Binder design against a phosphatase from unclassified Gammaproteobacteria

Target phosphatase: MSENIRENFEDLGGKFITEFSVLIKNLECINTLIFDWDGVFNSGIKSLDEGNGFNESDAMGINMLRFALWLKNKRLPRAIIVTGEKNSLAENFAKREHFNSIYSGVKNKSLVINKIRLAYNIDKKNIACFFDDINDVGMVKECGVRFLMRKDSSPLFERFIIQKEYCDYVSANSGASQGLREVSELFIGMIGLFSDVVENRANNTDQYKKYFLEREKVDTELFQTLITS

Starting minibinder: MKKLLEFLLELNRNADSDSDSDSEVEVEVDVDLDIDEEELKELTEEQAALVRMMQDNAEKYKPEKFILIVNKKGGITKYTVIMKLKN

The predicted pose of the binder on its target:
């Protein structure tokens, strides 16, 4: 079962940097999900009148991952967005999906991750993060499982991250091509819950309804970083 | 209540006695920053600029609160301000 998952994702083009059986063990510790926005939920392209959007396939994947962690841990995982840009679409997404918080305007991600860890008493090993670029290096050092979204235009950064062992998996798909769906399915599959998640969601079971009601009670906190002197 | 002013002044007094002590302190700051120009003169230039920036953002965005993080490391003090927005 688990070895079929590894082969499927390697055949897709994904890269396991951390040995597969070690990654499974490390995923057992995760109760907190921290996402960059640009280049993770999308291509990172800017427009004058619109924020950077997201794909509904990624949104479904993340919701299924949160439900899987709820099933496993019997409590809702924390879900947090940390982004360097002000982005009303990211804020609206966090509110719609009932994420715990979004931090925008962040110039120093390690400082914000450390604040989050202290505020909620979270260990590095309990955090999975999803990132794509140089400004995330401070964040990944404060996390236990680190998913790098593929960006073919950045081969030297990918090499740097791999050589420093700053990631555990490099996705086959970029943020522009539903890499978050890919890594959500991988995560759920590696903790052995993919069939359960699909069956509960598709049949709108009492378990899924209970998860959803708990999720809907979360009031998303909005933070904006102003200055780091 | 001028809790921010008292905190910053206390931080300045402790700088003389704790010069090599590392610390990180998080302080919640109310948006009612009733600190006048005479009181600002009691602060360092960096602290006064910080307070003015917070006052400007309080007026512009009308946030719920500020979170001030003061990080002292190697004798250097760094300030980070996070604004909590209303939902």

All structures and binding changes here were computed from modelled interfaces, not measured.

The first candidate carried Y79R+M83L in the binder's third strand, where Tyr79 and Met83 made backbone hydrogen bonds with target Ser229 and Gln224, respectively. Met83 also lay against target Leu226. The variant was predicted to bind less strongly than the starting design, which remained the incumbent. Leu83 kept methionine's contacts, but Arg79 bonded to target Thr228 instead of Ser229, suggesting a disturbed strand pairing.

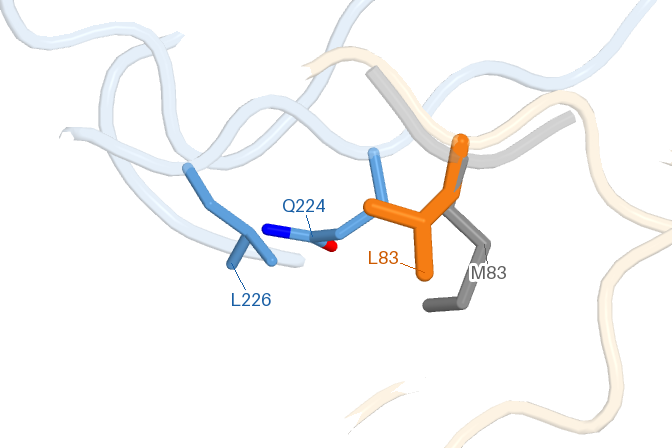
M83L beside target Gln224 and Leu226, with the old side chain gray, the new one orange and target residues blue. In every panel, a dashed line is a polar contact in that particular model; a bond that most other predictions lack is treated as absent in the text.

Y79W+K84G changed the same tyrosine along with Lys84, which formed a salt bridge with target Glu221 and rested on target Phe223. Swapping in these edits was predicted to give a weaker binder. Trp79 preserved the bonds to target Ser229, while Gly84 gave up the salt bridge and packing. That loss, together with glycine's poor fit in strands, was the likelier cause.

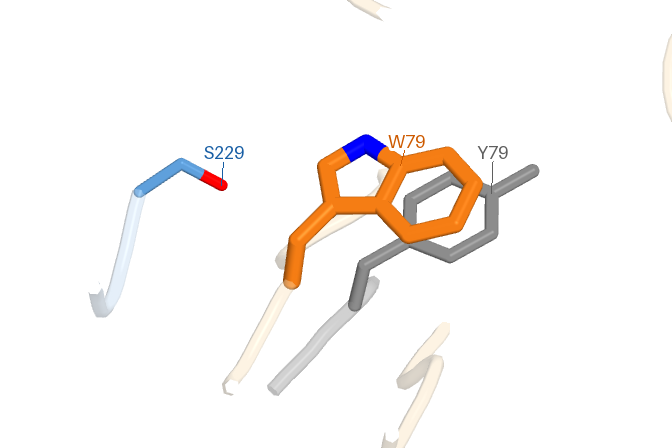
Y79W beside target Ser229.

T80Y+M83F put aromatic rings in place of Thr80, which touched target Leu111, and Met83. This binder was a weaker predicted hit than the incumbent. Both rings kept their predecessors' partners, but binder Met53 lost target Ile227 and binder Phe66 lost target Leu226. The added bulk may have displaced these neighbours.

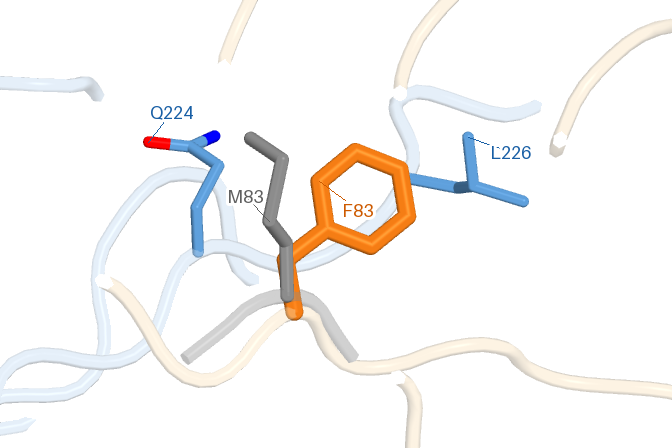
M83F beside target Gln224 and Leu226.

N57F+L85F replaced helical Asn57, which touched target Leu226, and Leu85, which met target Leu222 through both backbone and side chain. With these edits, the modelled binder gripped the target worse. Phe85 kept only the backbone bond. Phe57 still reached target Leu226, but binder Met53 and Phe66 no longer did, possibly crowded out by the ring.

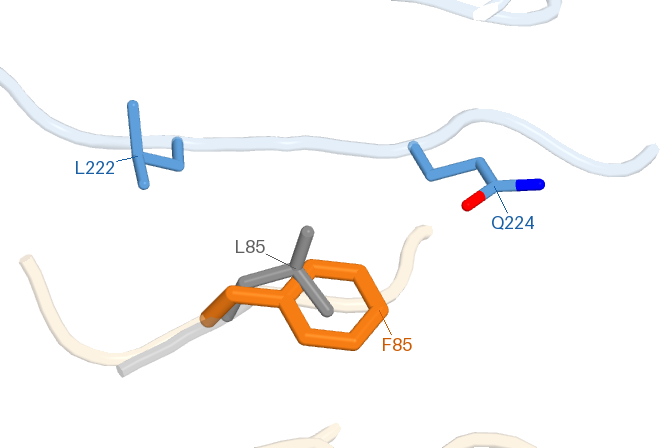
L85F beside target Leu222 and Gln224.

E42L+Y61F altered two helical residues that had no stable contact with the target. In this model, the pair appeared to leave predicted binding about the same. Neither replacement found a partner, so the extra hydrophobicity seemed to have nothing to act on. The starting design stayed the incumbent.

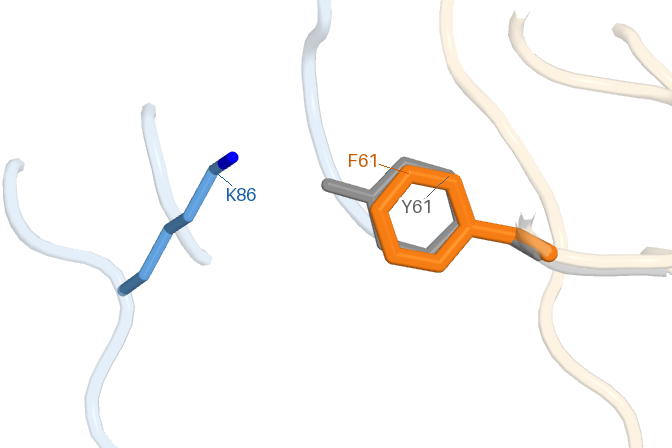
Y61F with target Lys86.

M53I+I69V changed Met53, which lay against target Leu226 and Ile227, and second-strand Ile69, which touched target Lys115. The variant was expected to bind about as strongly and was not kept. Ile53 preserved methionine's contacts. The shorter Val69 lost target Lys115, though new packing by binder Glu26 on that lysine may have compensated.

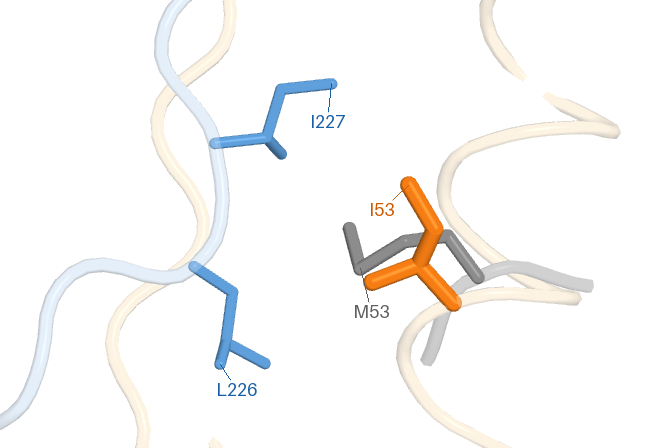
M53I beside target Leu226 and Ile227.

E26D+Y79H shortened Glu26, a salt-bridge partner of target Lys115, and again replaced the tyrosine bonded to target Ser229. Swapping in these edits gave a roughly equal binder by prediction, and the incumbent stood. Asp26 kept the salt bridge and His79 kept the backbone pairing, which probably explained the tolerance.

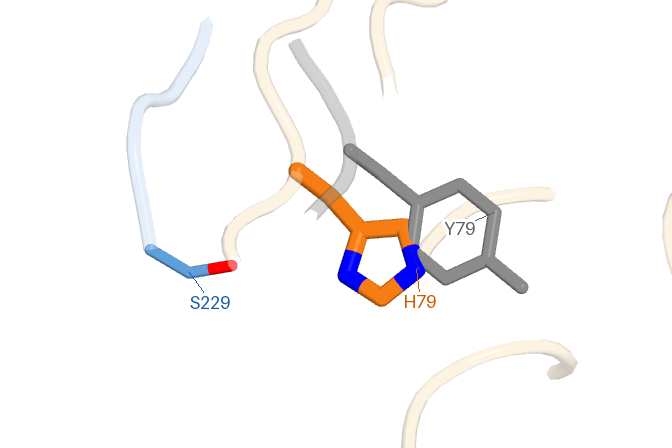
Y79H beside target Ser229.

I67V+M83F trimmed Ile67, which contacted target Lys115 and Phe223, and revisited the methionine beside target Gln224 and Leu226. This binder was a far weaker predicted hit. Val67 lost target Phe223 and only grazed Lys115, and the binder's Tyr79 shifted its backbone pairing from target Ser229 to Thr228. As in the earlier M83F candidate, binder Met53 and Phe66 lost contacts, so both edits may have contributed.

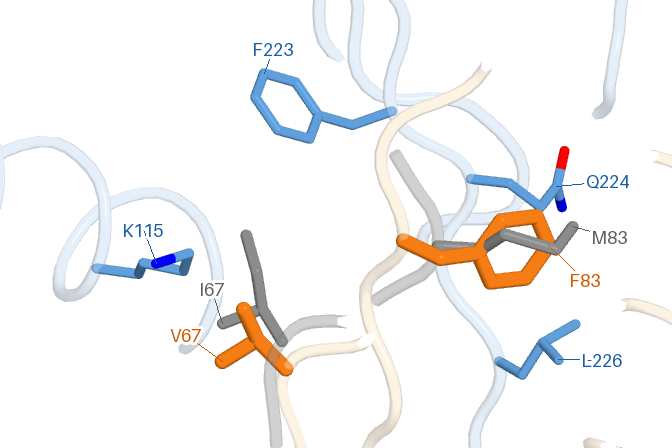
I67V+M83F with target Lys115, Phe223, Gln224 and Leu226.

E46N+I82A replaced Glu46, hydrogen-bonded to target Ser229, and Ile82, which sat against target Lys115 and Phe223. With these edits, the predicted grip was far worse. The model could not place the binder reliably, so no new contacts could be read. Removing hydrophobic bulk from the middle of the pairing strand was a plausible cause, but E46N could not be excluded.

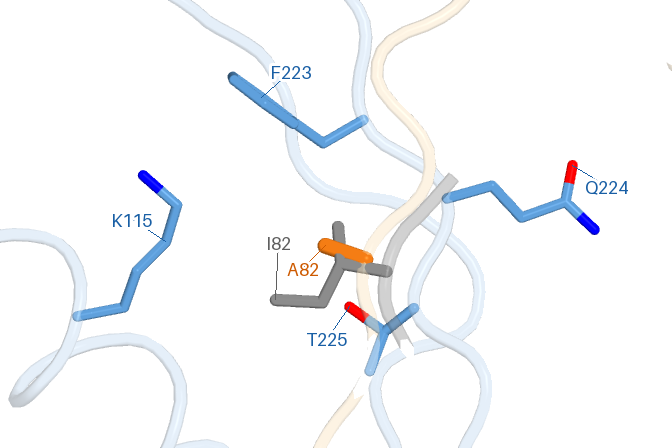
I82A with target Lys115, Phe223, Gln224 and Thr225.

I69Y+L85F enlarged Ile69, which touched only target Lys115, and Leu85, beside target Leu222. In this model, the pair appeared to improve predicted binding, and the candidate became the incumbent. Tyr69 spread across target Leu111, Asn114, Lys115 and Leu118, while binder Glu24 and Glu26 also reached Leu118. Phe85 again kept just its backbone bond. The broad ring covering this helical face of the target was the likely benefit, although it was not tested alone.

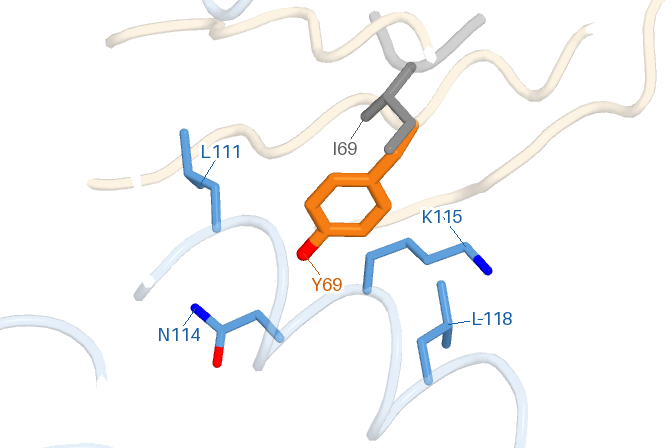
I69Y with target Leu111, Asn114, Lys115 and Leu118.

On that background, Y61K+Y79T replaced Tyr61, which had no lasting target contact, and Tyr79, which then had a backbone hydrogen bond to target Ser229. The variant was predicted to bind more strongly and took over as the incumbent. Lys61 merely brushed target Gln224, while Thr79 restored backbone-to-backbone pairing with target Ser229. Threonine's preference for strands may have steadied this end of the interface.

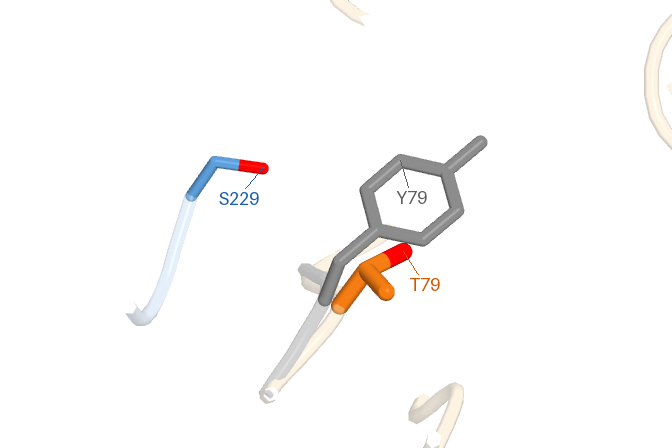
Y79T beside target Ser229.

D22Q+L50A changed Asp22, which had no stable target partner, and Leu50, which only grazed target Ile227. Swapping in these edits was predicted to give a much weaker binder. Neither new residue held a target contact. Binder Tyr69 lost target Leu111 and Asn114, and the salt bridge to target Lys115 passed from binder Glu26 to Glu24. The effect seemed indirect, and the edited sites' own contacts did not explain it.

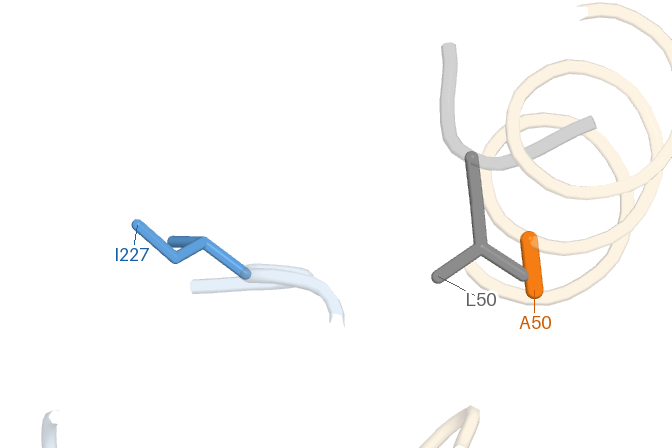
L50A with target Ile227.

E28D+L50A+N71E+I82L repeated the Leu50 edit and changed Glu28, a loop residue without a steady partner, Asn71, which touched target Leu111, and Ile82, against target Lys115 and Phe223. This binder was a stronger predicted hit and became the incumbent. Leu82 added target Tyr103 and Thr225 to its contacts, and Glu71 added a hydrogen bond to target Asn114. Binder Lys73 formed a salt bridge with target Glu142, and binder Glu24 replaced Glu26 in bridging to target Lys115. Asp28 and Ala50 did little directly. Fuller packing and new polar pairs probably helped, though no edit was isolated. L50A was evidently tolerable here.

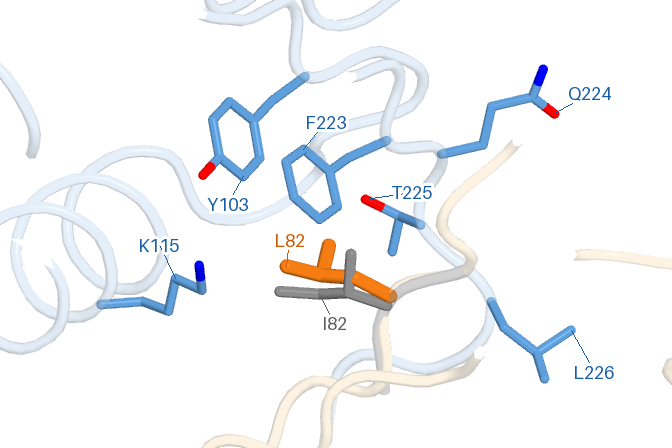
I82L with target Tyr103, Lys115, Phe223, Gln224, Thr225 and Leu226.

F66I+T79F+M83K+F85T altered Phe66 and Met83, both against target Leu226, Thr79, paired with target Ser229, and Phe85, by then resting on target Gln224. With these edits, the modelled binder gripped far worse. The edited residues kept their backbone bonds, but Ile66 and binder Met53 lost target Leu226, and Thr85 lost Gln224. Lys83 brought a charged side chain against that leucine. Backbone pairing apparently could not make up for poorer hydrophobic cover.

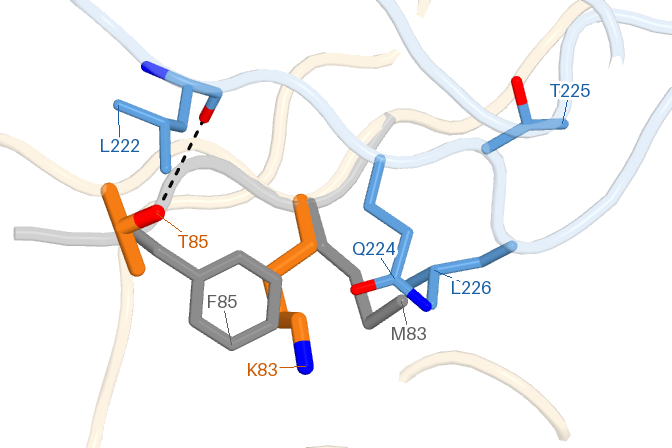
M83K+F85T with target Leu222, Gln224, Thr225 and Leu226.

S23F+M53I+Y69F+E71L changed Ser23, which skimmed target Leu118, Met53, on target Leu226 and Ile227, Tyr69, across the target helix, and Glu71, bonded to target Asn114. In this model, the set appeared to leave predicted binding far worse. Phe23 gained nothing, Ile53 lost target Ile227, and Leu71 could not form the hydrogen bond. Phe69 kept tyrosine's partners but lacked its hydroxyl. The lost polar groups may have mattered, although the contacts only partly explained so large a drop.

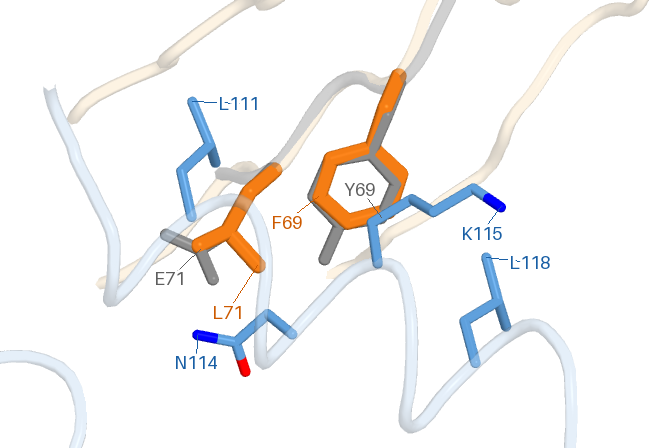
Y69F+E71L with target Leu111, Asn114, Lys115 and Leu118.

E24D+Y69L shortened Glu24, which bridged to target Lys115 and touched Leu118, and removed Tyr69's ring from the same helix. The variant was expected to bind far less strongly. Asp24 lost both interactions, Leu69 retained only target Leu111 and Lys115, and binder Lys73 lost its bridge to target Glu142. Both replacements seemed too small to span this surface.

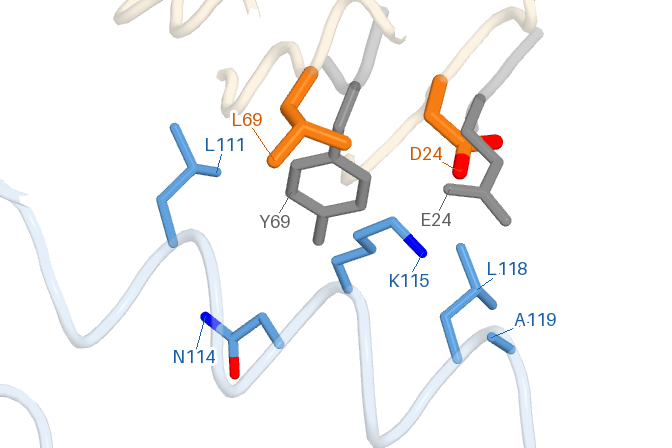
E24D+Y69L with target Leu111, Asn114, Lys115, Leu118 and Ala119.

The best design overall carried E28D+L50A+Y61K+I69Y+N71E+Y79T+I82L+L85F. It had a confidently modelled interface and was predicted to bind far better than the start.

Its sequence: MKKLLEFLLELNRNADSDSDSDSEVEVDVDVDLDIDEEELKELTEEQAAAVRMMQDNAEKKKPEKFILYVEKKGGITKTTVLMKFKN

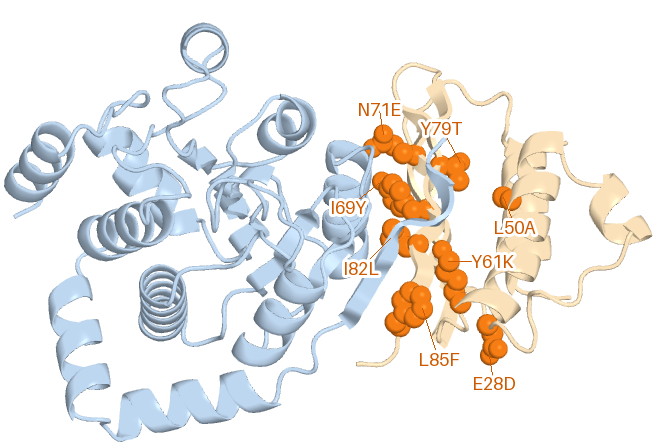
The final complex, with the target pale blue, the binder pale orange and side chains changed from the start shown as orange spheres.

For this target, the predictions favored a binder strand, residues 79 to 85, paired through its backbone with target Leu222 to Ser229. Along it, they favored threonine at 79, a sizeable aliphatic residue such as leucine at 82, and Lys84 opposite target Glu221. Binder Met53, Phe66, Val81 and Met83 supplied hydrophobic cover around target Leu226 and Ile227. On the target helix from Leu111 to Leu118, the preferred combination was binder Tyr69, Glu71 bonding to target Asn114, and Glu24 long enough to reach target Lys115, with binder Lys73 meeting target Glu142 nearby.

Predicted binding fell in candidates that shrank binder positions 24, 67, 82 or 84, replaced Tyr69 or Met83, or put rings at 57 or 80. Those edits all came with others, so each is a caution rather than an isolated effect. Binder Lys61, though retained, ended up near the like charge of target Lys86, and its benefit remained uncertain.